# Minibinder substitutions against a Ruminococcus conserved domain protein

The target is a conserved domain protein from Ruminococcus.

Target sequence: MRDRCFEISHISEGSISGFLRDDEREIFFDNGSGEDFIDDFMLAVLTVAGIHPAVEHRESFWAELEPMMAKWAFFGSNSRIRVTVTTYDNSRTVQERSESLTLDKETLMRDVAEVLGEVLEKFGLCGYRHEWGHEFPLSLYLQLKDAVSRSAKTSLTKQISANENMGMPADGSVLSEELSLI

Starting binder: MSISDKVKEKFIEKSKGKYIPDELPINIIEALEYLEKSGIPSKKLDKILDEIIEEIIKEIDEIEKKK

Every structure and outcome here is a computational prediction, and none has been tested by experiment.

## Helix 2 and the target loop around F136

Round 1 makes N27V in the binder's helix 2, and the variant scores far below the starting design, which serves as the reference. N27 rests against the target's E135 and hydrogen-bonds to the backbone of F136. With valine, the binder has no reliable placement on the target. Valine's side chain cannot form that bond, and its β-branch suits a helix poorly, so either could contribute.

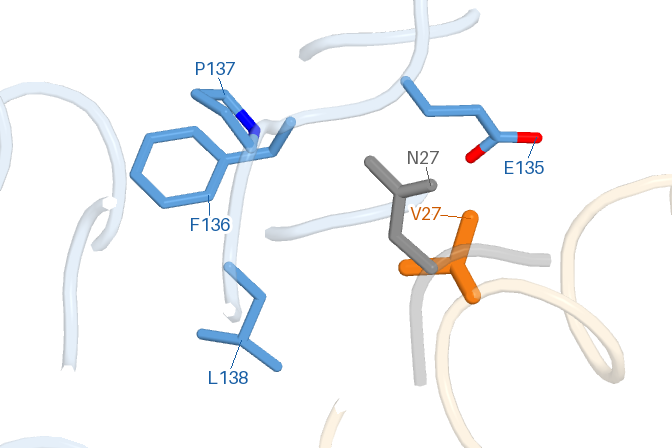
Binder substitution N27V is overlaid on the earlier pose near target E135, F136, P137 and L138, with the old side chain gray, the new one orange and the target's residues blue. These views use one predicted model apiece and draw its polar contacts as dashes; the text counts only contacts that most of the models share.

Round 2 combines N27R with K44V, I52V and E55W in helix 3, and is predicted to impair binding severely. No trustworthy complex emerges. Of the replaced residues, only N27 has a steady target contact in the reference. Arginine can donate hydrogen bonds but may be too long for a backbone so close by, although its effect cannot be separated from the others.

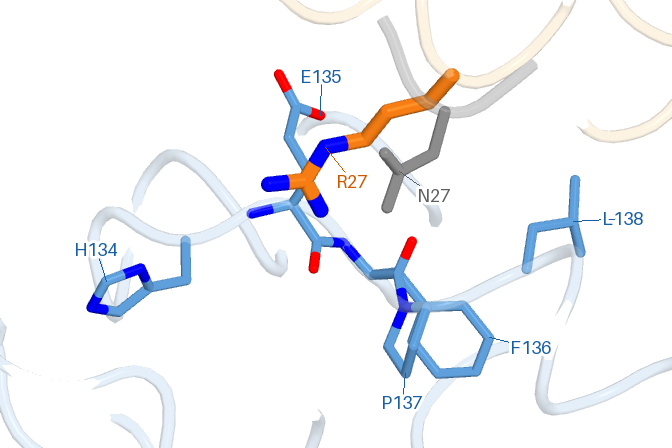
N27R is overlaid on the earlier pose beside target residues H134 to L138.

Round 3, N27H with E55V, is also far inferior by the score, and its binding mode is uncertain. E55 has no stable target contact to lose, which points tentatively to position 27. Histidine is polar, but its rigid ring may not reproduce the geometry of asparagine's amide against the target's F136.

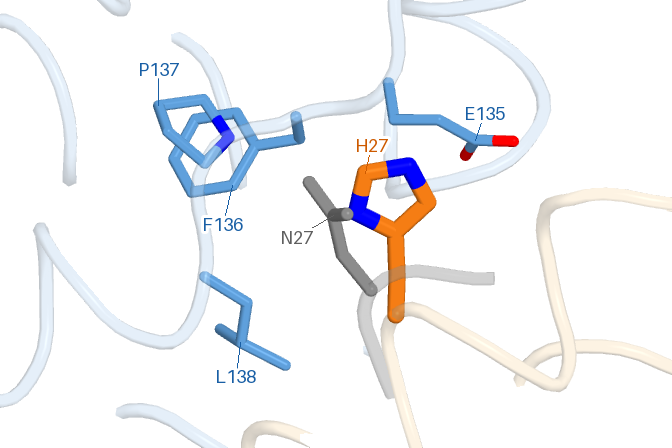
N27H appears on the earlier pose with target E135, F136, P137 and L138.

## The connecting loop and the start of helix 2

In round 4, P41S is predicted to be tolerated, scoring about level with the reference. Position 41 lies in the loop between the binder's helices 2 and 3, and neither residue there engages the target consistently. Proline's rigidity seems dispensable, but serine brings no benefit and is not kept.

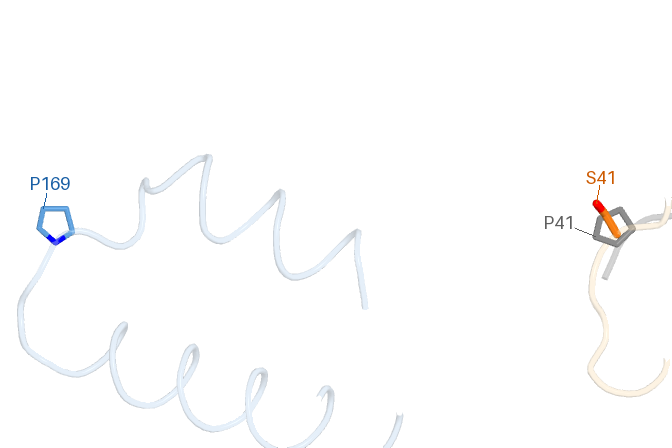
P41S is shown with target P169.

Round 5 pairs L24K in helix 2 with E55M in helix 3 and scores far below the reference. L24 hydrogen-bonds through its backbone to the target's R129, while E55 makes no regular contact. The variant cannot be positioned with confidence. Lysine retains the backbone group, so any harm from it might come from a positive charge near R129 or the loss of leucine's hydrophobic bulk. Neither substitution is tested alone.

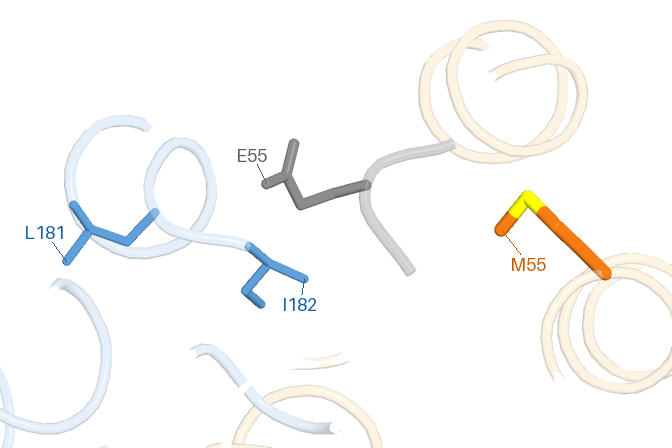
E55M is laid onto the earlier pose near target L181 and I182.

Round 6 introduces E23Y and P25Y at the start of helix 2, a pair predicted to be damaging. In the reference, the backbone of E23 bonds to the target's R129, and P25 lies against L125 and C126. The variant's pose is unreliable. Two aromatic rings may crowd this corner, and removing a proline may loosen the helix's first turn.

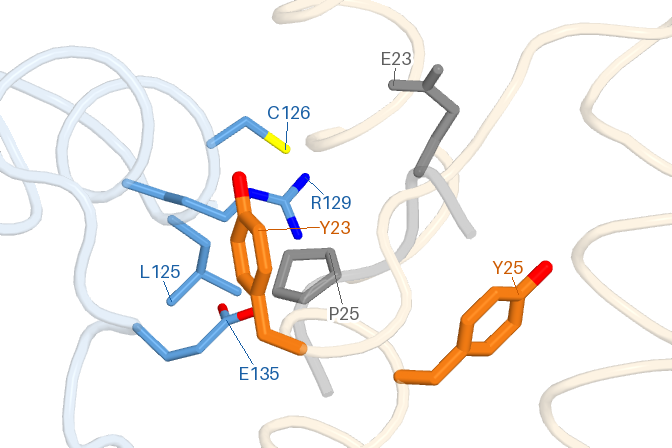
E23Y and P25Y are overlaid on the earlier pose with target L125, C126, R129 and E135.

## Helix 3 and the target's C-terminal segment

Round 7 makes K47E and E55K, both in helix 3, and the result is superior by the score. Position 47 has no steady contact before or after. K55, unlike the glutamate it replaces, packs against the target's I182 and hydrogen-bonds to the backbone of S180, L181 and I182. Binder L35 also gains contact with target L179, and binder I48 with target S176.

Lysine plausibly suits this spot because its hydrocarbon stem can lie on isoleucine while its amine reaches carbonyl oxygens at the end of the target chain, which would disfavor a carboxylate. The contacts suggest that E55K matters more, but K47E could help indirectly. Both are carried into the new reference.

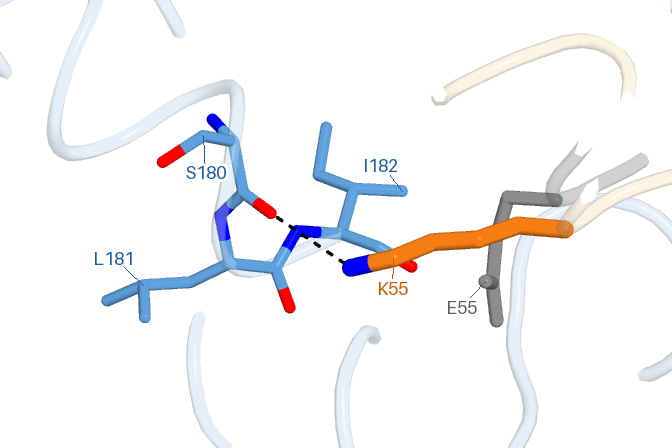
E55K is shown with target S180, L181 and I182.

Round 8, with A31L in helix 2 and K44I in helix 3, is predicted to be highly damaging. A31 sits against the target's L138, whereas K44 only grazes S176. The variant has no dependable binding mode. A likely, though unisolated, explanation is that alanine lets helix 2 approach the target closely and leucine holds it away.

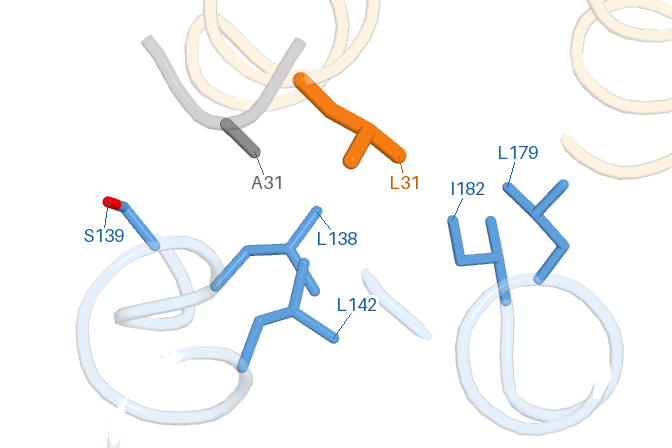
A31L is shown among target L138, S139, L142, L179 and I182.

## The helix faces toward C126 and S139

Round 9 changes only E59R, in helix 3, and is far inferior by the score. E59 contacts the target's G124 and C126 and hydrogen-bonds to the backbone of L125 and C126. These residues begin a target helix, where free backbone NH groups and the helix dipole favor a negative charge. Arginine offers donors and a positive charge instead, which probably explains why no convincing complex forms.

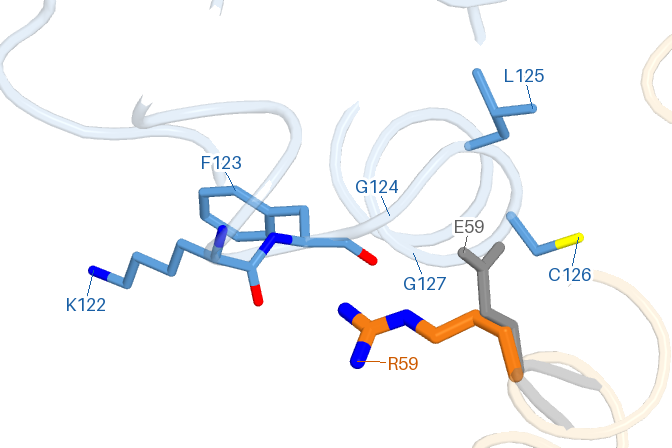
E59R is overlaid on the earlier pose beside target residues K122 to G127.

Round 10 tests E30K in helix 2, which is predicted to improve binding and becomes the reference. E30 packs against the target's S139, but K30 only brushes it. Nearby, the binder's E23 and L24 lose their backbone bonds to target R129, and P25 leaves L125. Binder P21 now meets R129, and E23 settles against target E135 despite their like charges. Removing a negative charge may suit the approach to E135, but the contacts do not clearly explain the gain.

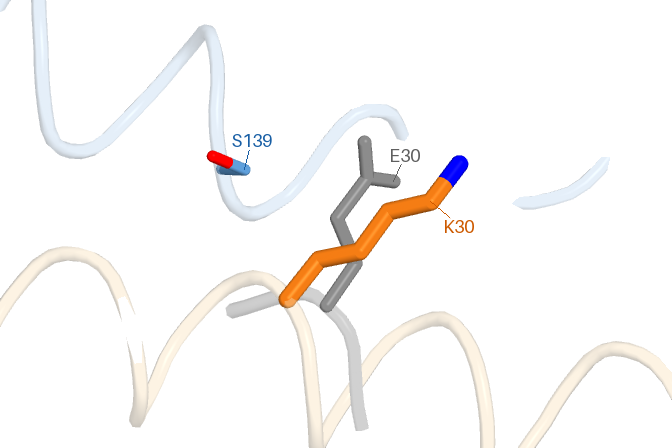
E30K is shown next to target S139.

## Positions facing L175 and I182

In round 11, K55M alone scores far below the reference. K55 at this stage packs against the target's I182, without its earlier hydrogen bonds. With methionine the binder shifts, and M55 makes only a glancing contact with target L175. The P21 and E23 contacts with R129 and E135 disappear, while binder I26 meets target E135 and binder I28 meets L125. Methionine resembles lysine's stem but lacks its amine, suggesting that the charge helps position the binder even without a steady hydrogen bond.

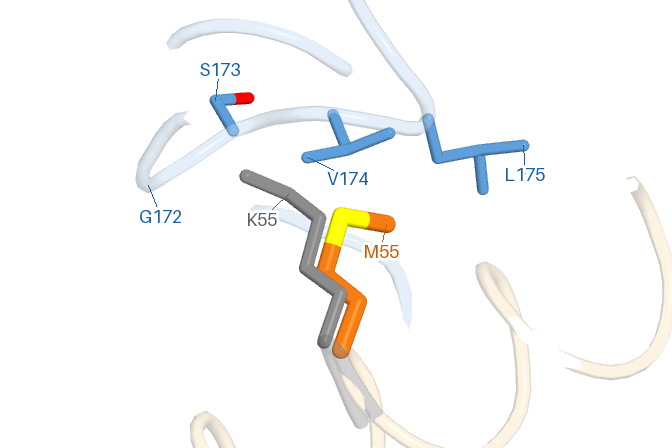
K55M is shown with the old binder laid onto the new pose, near target G172, S173, V174 and L175.

Round 12 combines K55M with S38L in helix 2 and is predicted to impair binding strongly. This time M55 stays against the target's I182. S38 only skims target L175, and the larger leucine achieves no more than light contact with L175 and D146. Binder L35 loses its contact with L179. Packing on I182 therefore seems insufficient to replace lysine, although S38L may contribute to the loss.

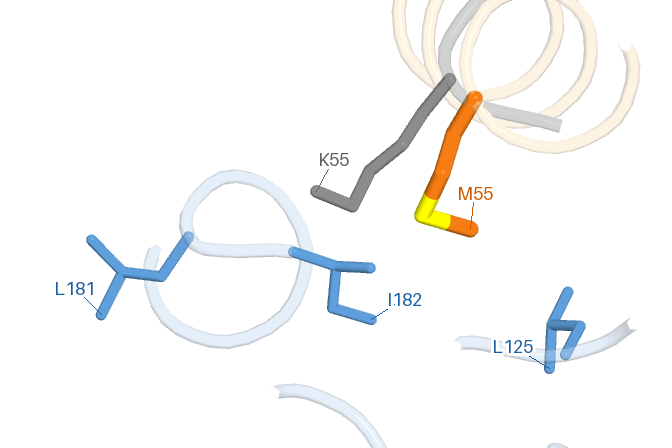
K55M is shown with target L125, L181 and I182.

## Across the faces of helices 2 and 3

Round 13 applies N27F, A31D, K44N and E59F, and is far inferior by the score, with no credible pose. In the reference, N27 bonds to the target's E135 and the F136 backbone, A31 touches L138, K44 lies against S176, and E59 bonds to the L125 and C126 backbone. Phenylalanine can replace neither set of hydrogen bonds, and aspartate puts a charge against a leucine. Any of these could account for the result.

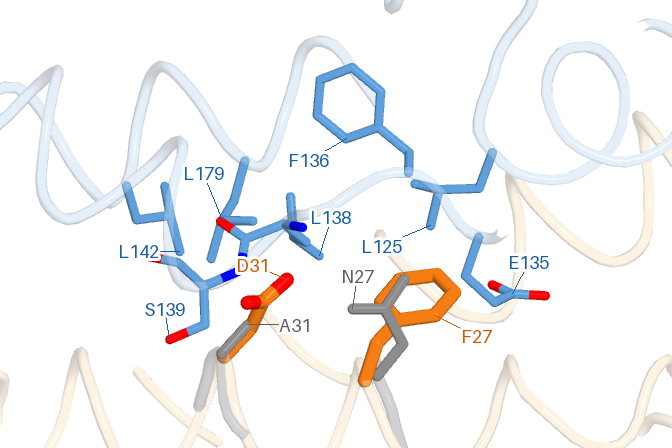
N27F and A31D are overlaid on the earlier pose with target L125, E135, F136, L138, S139, L142 and L179.

Round 14 brings together P21D, E23T, Y34H and K55W, and scores far below the reference. Its placement is too uncertain to interpret. Previously, P21 in the loop before helix 2 meets target R129, E23 meets E135, and K55 meets I182. Y34 covers target L142 and Q143 and bonds to D146. Histidine offers less hydrophobic surface and tryptophan removes lysine's charge, but no single cause can be assigned.

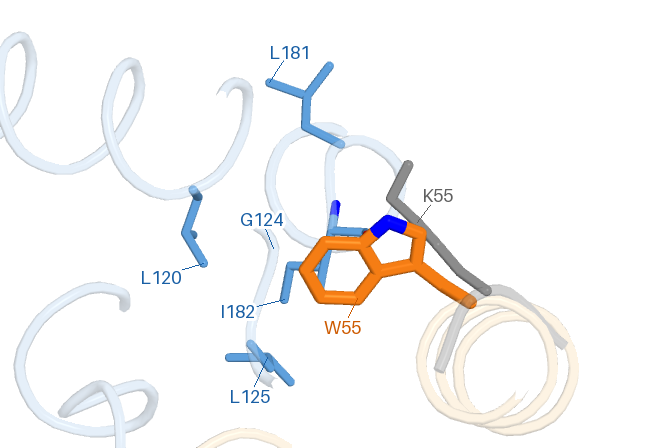
K55W is laid onto the earlier pose near target L120, G124, L125, L181 and I182.

Round 15, L35Q in helix 2 with I63Q in helix 3, is predicted to be very damaging. L35 nestles among the target's L142, L175 and L179, and I63 rests on C126 and H130. With glutamines there, the binder finds no well-defined position. Burying polar amides on these largely nonpolar surfaces is probably costly, though the two effects are not separated.

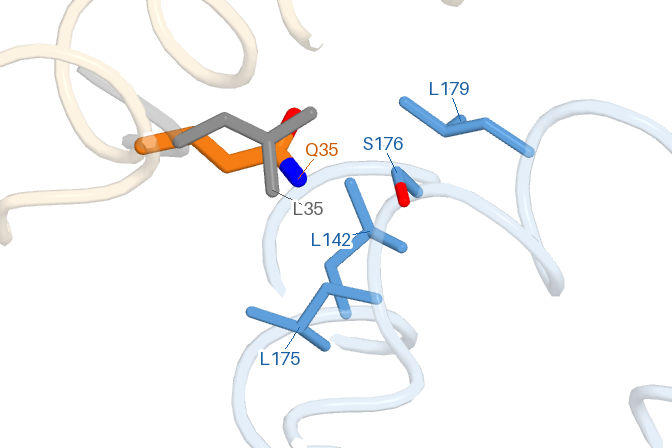
L35Q is overlaid on the earlier pose among target L142, L175, S176 and L179.

Round 16 makes E23S and Y34F in helix 2, S42T at the start of helix 3 and K67Q at the binder's C-terminus. The set is predicted to be advantageous and is carried forward whole. S23 keeps contact with the target's E135 and replaces a like-charge pairing with a hydrogen bond. F34 loses tyrosine's bond to D146 but packs against L142, Q143 and D146, so the hydroxyl appears dispensable in this combination.

Position 42 still makes no steady contact, and Q67 gains only a faint one with target H130. Binder L24 and I52 gain contacts with target E135 and I182, respectively. Relief of repulsion at position 23 is a plausible contributor, but no substitution is isolated.

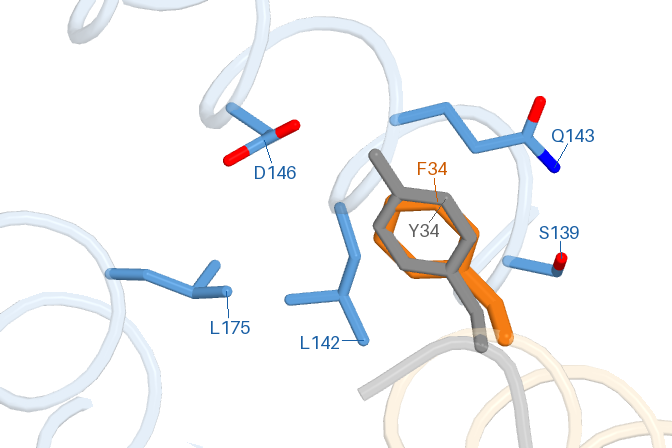
Y34F is shown with target S139, L142, Q143, D146 and L175.

Round 17 tests N27T alone, which scores far below the reference. N27 here hydrogen-bonds to the backbone of the target's F136 and L138, and the threonine variant cannot be placed reliably. Threonine is polar but shorter and β-branched. Together with the other replacements at this position, this suggests that the reach and shape of the amide matter beyond polarity alone.

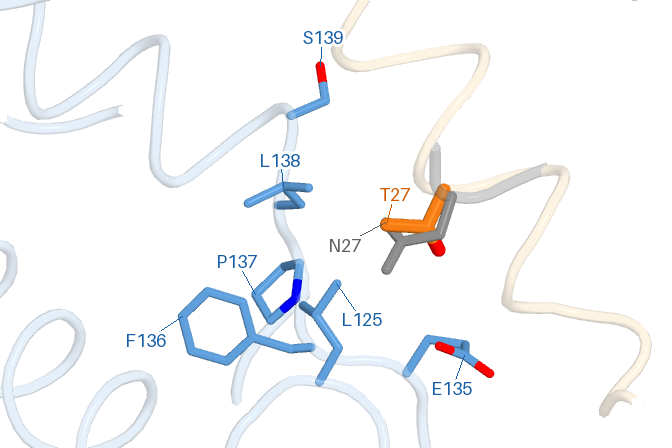
N27T is overlaid on the earlier pose with target L125 and residues E135 to S139.

## What the target asks of a binder

The best design is the round 16 reference, carrying E23S, E30K, Y34F, S42T, K47E, E55K and K67Q. It scores far above the starting design, and its interface is predicted with confidence.

Final binder: MSISDKVKEKFIEKSKGKYIPDSLPINIIKALEFLEKSGIPTKKLDEILDEIIEKIIKEIDEIEKKQ

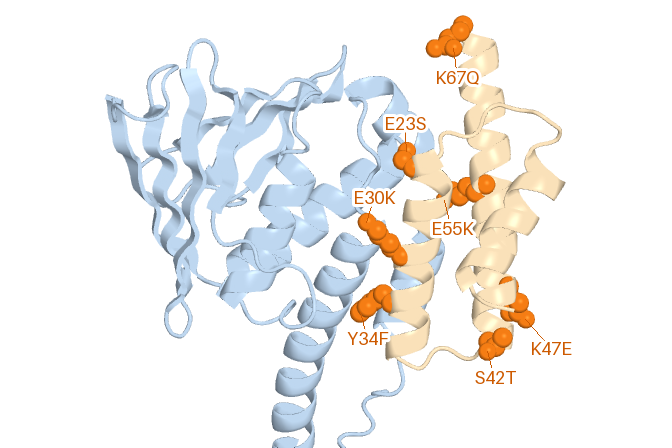
The whole final complex has the target in pale blue, the binder in pale orange and the side chains that differ from the start as orange spheres.

The predictions favor side chains that bond to exposed target backbone: binder N27 at F136 and L138, E59 at L125 and C126, and K55 at I182. Single substitutions at each are predicted to be highly damaging. I182 ends the sequence modelled, so that site could differ if the natural chain continues.

Between these anchors, the predictions favor close nonpolar packing, though the evidence comes from contacts and combined substitutions. On helix 2, a small A31 faces target L138, an aromatic F34 covers L142, and L35 joins L142, L175 and L179. On helix 3, I48 and I52 meet target L179 and I182, while I56, I60 and I63 line the patch formed by L125, C126 and H130. At the edge, binder P21 rests on target R129 and L24 on E135. Lysine is favored over glutamate at position 30 and, less certainly, serine over glutamate at position 23.

The predictions argue against replacing N27, reversing the charge at 59 or removing lysine's amine at 55. More tentatively, they disfavor bulk or charge at 31, polar side chains at 35 and 63, and paired aromatic rings at 23 and 25.